Substitutions in a minibinder against a BNR/Asp-box repeat protein

The target was a BNR/Asp-box repeat protein from Bacteroidota.

Target sequence: MSKMIHYGSEMLRINEEKGTIEYSTNGGRIWSSRYTGSSAGEFLDLCPYGDELLAVTTKGIYYSTNGGRTWSSRYTGSSTGEIESLKDNGSELLATTSKGLYYSKNAGRTWSKRS

Starting binder sequence: DEEEKLEMDEANLAHAQKQIVLYKAELRALEAIRKRNGSLSPDEEALERVYQRAVRDFKRDVVDERAAIAARKERIRQLKLNQ

Predicted starting complex, target first:
């Protein structure tokens, strides 16, 4: 679970009380609001993946192409169970969920259960 | 096992189809903005490109999942014949 990450020249973090996203340009000394919208739900985990930033939220998986300024849905299905965290293992995207471990070969658009 | 995998394949297909409907609706909303305002803002143009890519990607997923479903149904049928 990645609550704070380095992303380009910035650091990004989840404000765990609000479920929102903050950024810092000075190594975490000062944090400012990046995203406070609620349409994606509350943010739970951040996962850089290729040229996108993925997030686990209370509504599923969302992604951003602009450093977390706007977010679009990637996966909102329920067949995986509740997604708790994401990890890029270098070849596949792995999701830890309430029903076990799932993997995706297409950046989280479709999922298969890992035995 | 194989039947559980088929259920997941079918769920992936249904989800992809739902996402296509969602993103096409987002594109129609942007077109309404374009018609009302004469243009889209730079941020709205960037979202338009994101939504267009999403539609293309999920359409490919629909094709792929339909193929996976057909192959898995055939595998299940063969397994039942060998019982």
């Amino acid at each position: 679970m990645s609550k704070m990450i380095h992303y380009g020249s910035e650091m990004l973090r989840i404000n765990e009380e609000k479920g929102t996203i903050e950024y810092s340009t000075n190594g975490g000394r000062i944090w400012s609001s990046r995203y406070t919208g609620s349409s994606a739900g509350e943010f739970l985990d951040l996962c850089p993946y290729g040229d996108e930033l993925l997030a686990v939220t209370t509504k599923g998986i969302y992604y951003s192409t602009n450093g977390g300024r706007t977010w679009s849905s990637r996966y909102t299905g329920s067949s995986t169970g509740e997604i708790e965290s994401l990890k890029d293992n270098g070849s596949e995207l792995l999701a830890t969920t309430s029903k076990g471990l799932y993997y995706s070969k297409n950046a989280g658009r479709t999922w298969s259960k890992r035995s | 096992d194989e039947e559980e995998k088929l259920e997941m394949d079918e769920a992936n297909l249904a989800h992809a189809q739902k996402q296509i409907v969602l993103y096409k609706a987002e594109l129609r909303a942007l077109e309404a903005i374009r018609k009302r305002n004469g243009s889209l803002s730079p941020d709205e143009e960037a979202l338009e490109r994101v939504y267009q890519r999403a539609v293309r990607d999920f359409k490919r997923d629909v094709v792929d999942e339909r193929a996976a479903i057909a192959a898995r149904k055939e595998r299940i049928r063969q397994l039942k014949l060998n019982q």

All structures and binding outcomes here were computed, and none was measured in an experiment.

The first step was N12T, in helix 1 of the binder. It was predicted to hurt binding badly. N12 had rested against target T110 and hydrogen-bonded to the backbone of target W111, whereas the threonine variant could not be placed reliably on the target. Threonine is polar too, but it is branched close to the backbone, and its hydroxyl probably could not reach as far as the amide had.

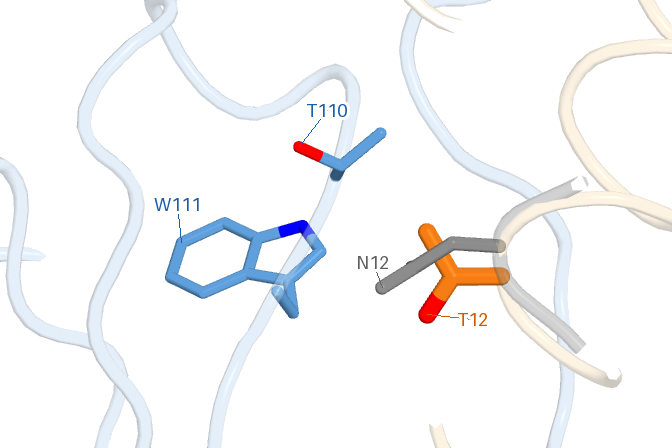
N12T laid onto the parent's pose, with the old side chain in gray, the new one in orange and target T110 and W111 in blue. Each close-up shows one of several predicted models, with close polar atoms joined by dashes; the description keeps to bonds found in a majority of the models.

The F58D substitution, in helix 2, lowered predicted affinity. The phenyl ring had lain against target R109, which the aspartate only grazed, and binder D61 also stopped packing against that arginine. An acid might seem a natural partner for R109, but this short one apparently could not make up for the missing bulk.

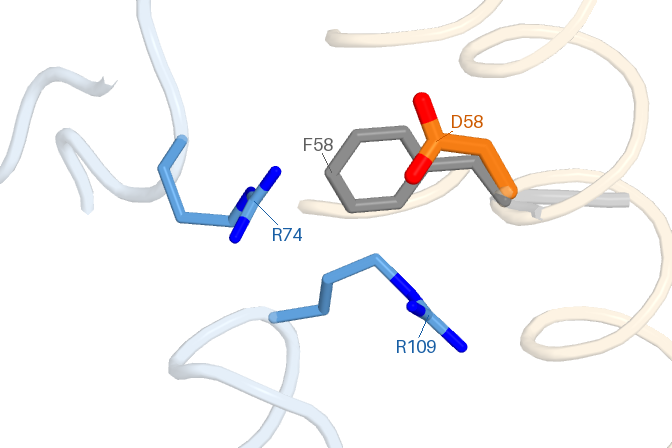
F58D, with target R74 and R109.

Y23H, in helix 1, was worth a look because it severely impaired modelled binding. Y23 had packed against target S72 and hydrogen-bonded to the backbone of target S73. With histidine, no dependable binding arrangement emerged, perhaps because the smaller ring could not span the distance to that target strand.

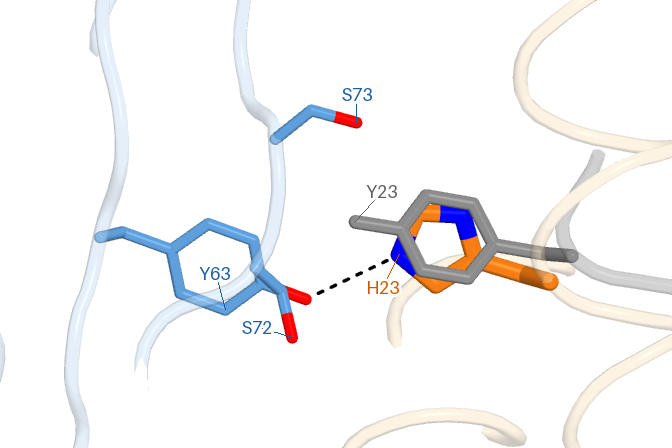
Y23H, with target Y63, S72 and S73.

The next step tried N12K. It weakened predicted binding sharply. The binder's position became uncertain, leaving no trustworthy contacts to compare with those N12 had made to target T110 and W111. Lysine can donate hydrogen bonds, but its long, charged side chain was probably a poor substitute for a compact amide so close to the target backbone.

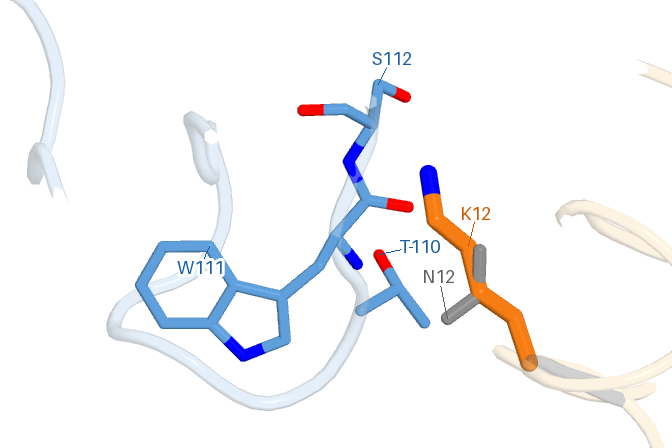
N12K laid onto the parent's pose, with target T110, W111 and S112.

The N12I substitution greatly compromised computed affinity. Isoleucine has no polar group with which to keep the hydrogen bond to target W111, and no convincing complex was obtained. Any hydrophobic contact it could have offered target T110 seemed insufficient to replace that bond.

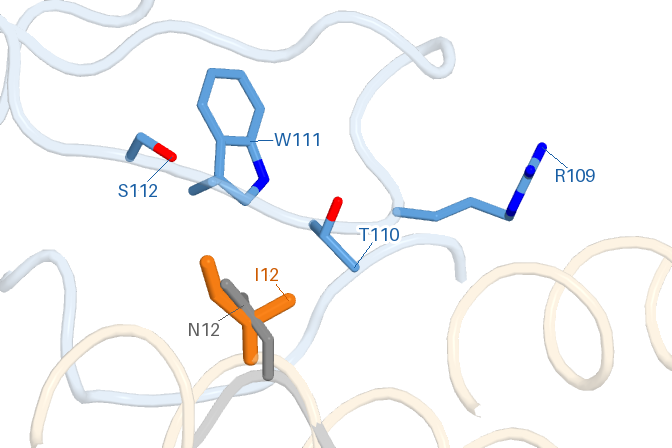
N12I laid onto the parent's pose, with target R109, T110, W111 and S112.

H15Y, in helix 1, deserved attention because it strongly impaired predicted binding. H15 had packed against target Y75 and T76 and hydrogen-bonded to the T76 backbone. Tyrosine kept that bond and the Y75 contact, but leaned on target G77 instead of T76. Elsewhere, binder M8 gained a contact with target Y102, while binder Q19 lost both hydrogen bonds to target S73 and binder Y23 came away from target S72. The larger ring may have shifted the helix at the expense of the next two turns.

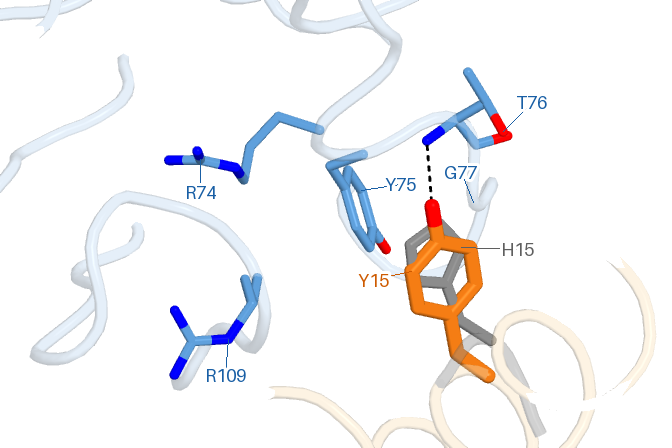
H15Y, with target R74, Y75, T76, G77 and R109.

Next came D61N, in helix 2. It was expected to hurt binding severely. D61 had formed a salt bridge with target R109, hydrogen-bonded to target N106 and packed against target R109 and T110. Asparagine has nearly the same shape but no charge, and with it the binder had no well-defined placement. This suggested that the negative charge itself was important here.

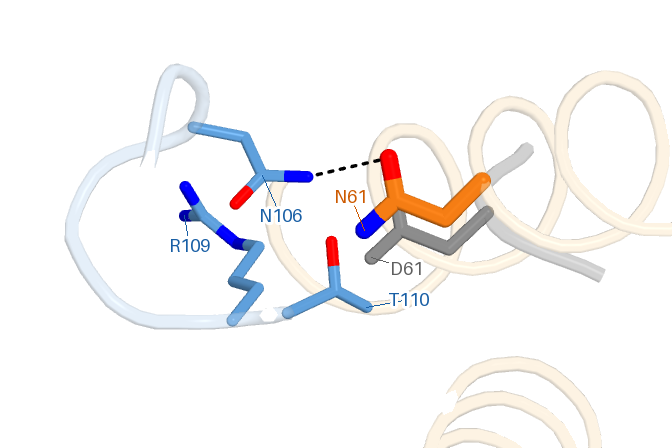
D61N, with target N106, R109 and T110.

The F58L substitution left predicted affinity about the same and was not kept. Leucine made only glancing contact with target R109, where the ring had packed. Binder H15 gained a hydrogen bond to the backbone of target G77, and binder D61 lost its packing against target T110. Since aspartate had also thinned the R109 contact but fared worse, a sizeable, uncharged side chain seemed to matter more than the ring itself.

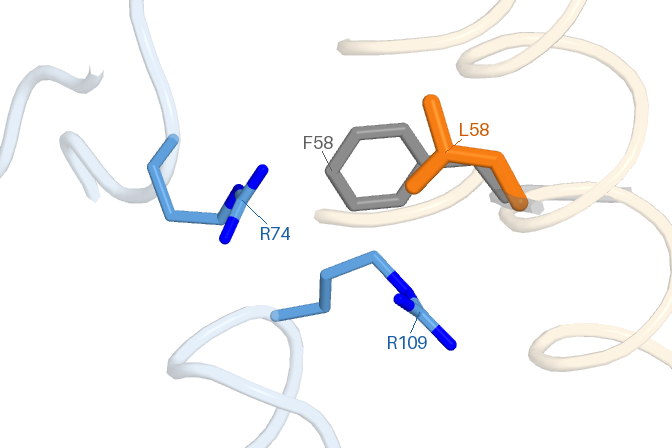
F58L, with target R74 and R109.

N12L was of interest because it greatly impaired modelled binding. Leucine is close to asparagine in size and branches at the same atom, but it cannot hydrogen-bond to the backbone of target W111. The variant found no reliable position on the target, which suggested that shape alone was not enough beside target T110 and W111.

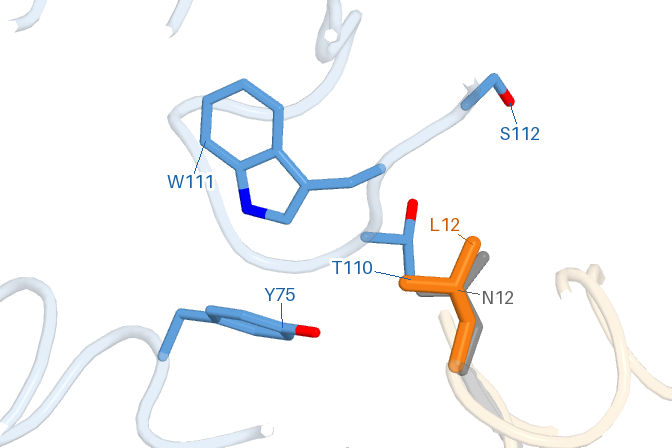
N12L laid onto the parent's pose, with target Y75, T110, W111 and S112.

The following step was V50I, in helix 2. It made no real difference to predicted binding, and the parent sequence kept its valine. Both side chains rested against target Y63, and no other contact changed. The aromatic ring appeared to accept either branched hydrophobic residue, with nothing to gain from the extra carbon.

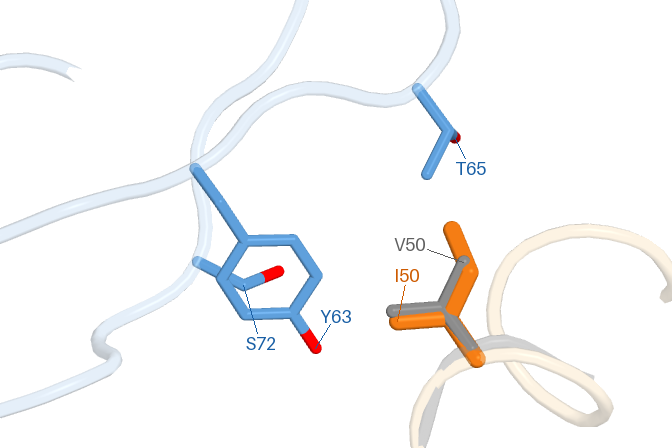
V50I, with target Y63, T65 and S72.

The Q19F substitution, in helix 1, reduced computed affinity. Q19 had hydrogen-bonded to both the backbone and the side chain of target S73. Phenylalanine instead lay across target S73, R74 and T76, while binder H15 stopped packing against target T76 and binder Y23 against target S72. The ring's broader contact apparently did not repay the lost hydrogen bonds and the disturbance to its neighbours.

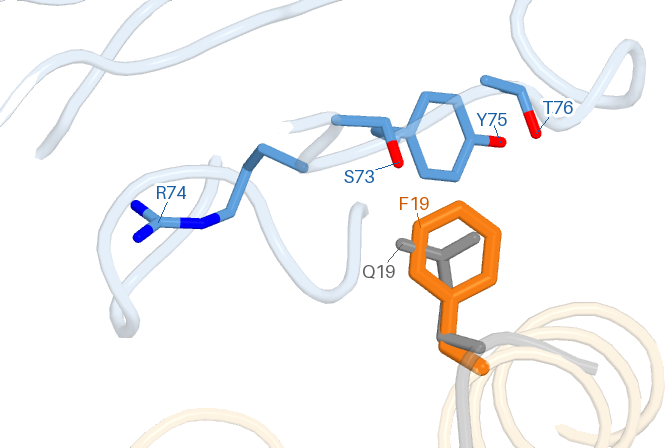
Q19F, with target S73, R74, Y75 and T76.

F58Y was worth a look because it improved predicted binding. Tyrosine preserved the packing against target R109 and added a hydrogen bond to the backbone of target R74. Binder K18 also gained a hydrogen bond to target T76, although binder D61 no longer packed against R109. The added hydroxyl probably helped by tying helix 2 to the target strand while the ring stayed on the arginine. This variant became the parent sequence.

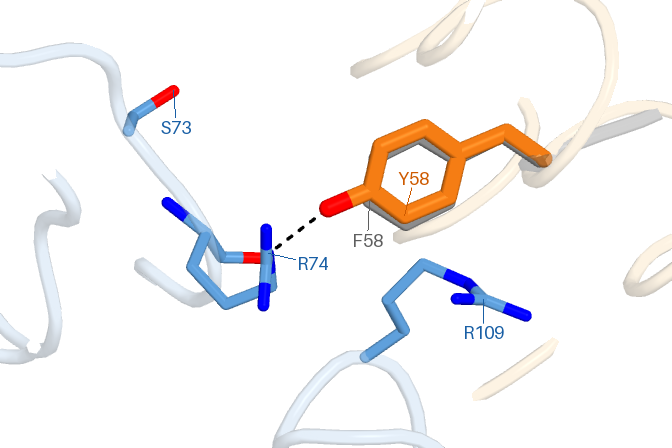
F58Y, with target S73, R74 and R109.

The next step made E65Q, in helix 2, on the new parent sequence. It was predicted to hurt binding badly. E65 had only brushed target T110 in this parent, and glutamine packed against it. Binder H15 gained a hydrogen bond to target T76, and binder D61 regained its packing against target R109. These contacts did not explain the result, though the loss of negative charge may have played a part.

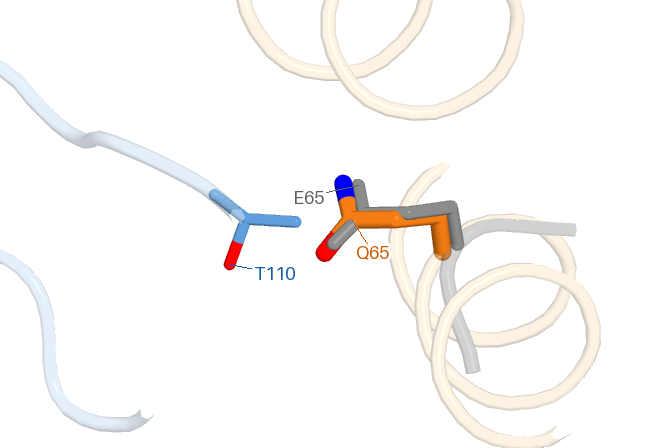
E65Q, with target T110.

The N12L substitution, repeated with F58Y in place, again cut predicted affinity sharply. N12 had still been resting on target T110 and bonding to the backbone of target W111, and with leucine the complex could not be modelled with any certainty. The extra hydrogen bond at position 58 evidently did not relieve the dependence on this amide.

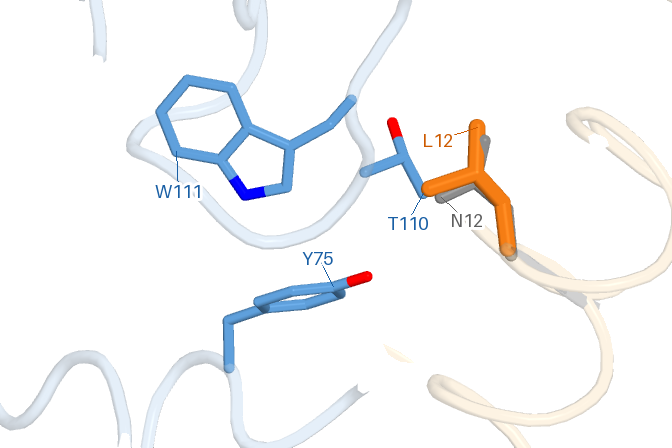
N12L laid onto the parent's pose, with target Y75, T110 and W111.

Q19S deserved attention because it impaired modelled binding. Glutamine's two hydrogen bonds to target S73 disappeared, and serine made no lasting contact with the target. The bond between binder K18 and target T76 went as well. Although serine can form hydrogen bonds, it was probably too short to reach the strand from this turn of the helix.

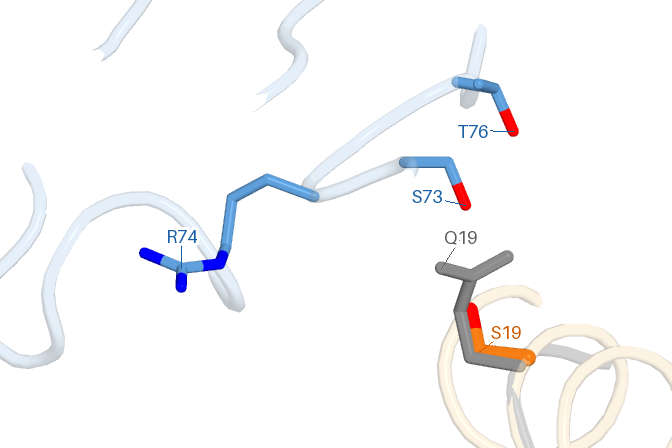
Q19S, with target S73, R74 and T76.

Then came D57Q, in helix 2. It was predicted to help binding and was carried into the parent sequence alongside F58Y. D57 had packed against target R109 and formed a salt bridge with it. Glutamine kept the packing without the salt bridge, and binder D61 packed against R109 once more. With D61 already pairing with the arginine, a second acid may have been unnecessary, and a longer, neutral neighbour may have let that pair fit more closely.

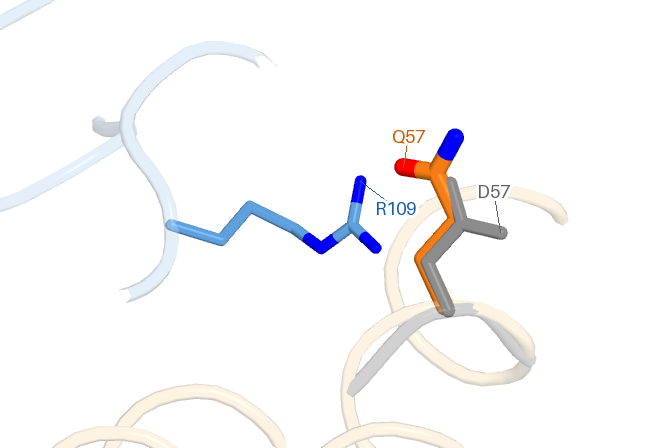
D57Q, with target R109.

The Q19D substitution severely compromised predicted affinity. In place of glutamine's two hydrogen bonds to target S73, aspartate made only faint contact with target S73 and R74. It is one carbon shorter and, when charged, cannot donate a hydrogen bond. Together with the phenylalanine and serine results, this suggested that the position needed both the reach and the amide of glutamine.

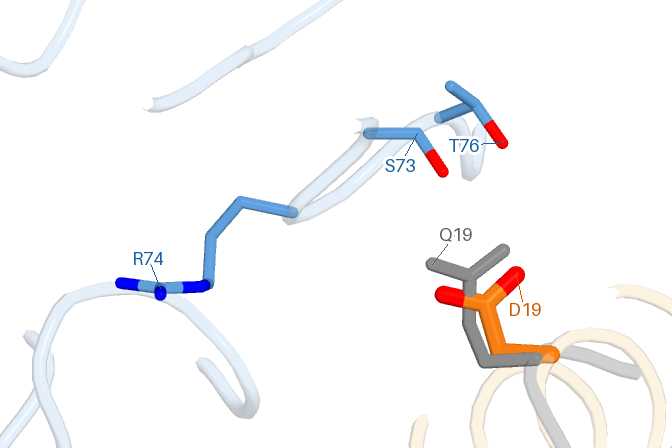
Q19D, with target S73, R74 and T76.

The best design overall was D57Q/F58Y. It was predicted to bind far better than the starting binder, and its interface was modelled with confidence.

Final binder sequence: DEEEKLEMDEANLAHAQKQIVLYKAELRALEAIRKRNGSLSPDEEALERVYQRAVRQYKRDVVDERAAIAARKERIRQLKLNQ

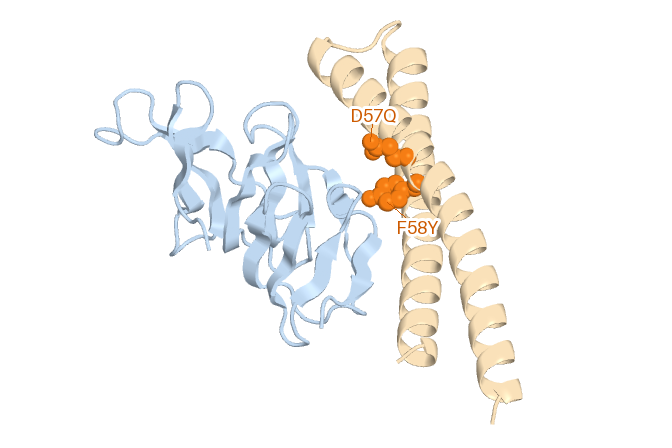
The whole final complex, with the target in pale blue, the binder in pale orange and the D57Q/F58Y side chains as orange spheres.

Against this target, the predictions favored side chains of just the length and polarity needed to hydrogen-bond to its backbone. On binder helix 1, that meant asparagine at 12 for target W111, histidine at 15 for target T76, and glutamine at 19 and tyrosine at 23 for target S73. Every replacement tried at these four positions lowered predicted binding, whether it was shorter, bulkier, hydrophobic or charged. Binder M8, against target S79 and W111, and binder K18, bonded to target T76, also belonged to the final interface but were never varied.

On helix 2, the predictions favored surrounding target R109 with aspartate at 61 for the salt bridge, neutral glutamine at 57, and tyrosine at 58, which also reached the backbone of target R74. Glutamate was preferred to glutamine at 65, near target T110, and either valine or isoleucine served at 50 against target Y63. The value of a negative charge depended on its position: the predictions argued against an aspartate at 57 or 58, and strongly against neutralizing the acid at 61 or 65.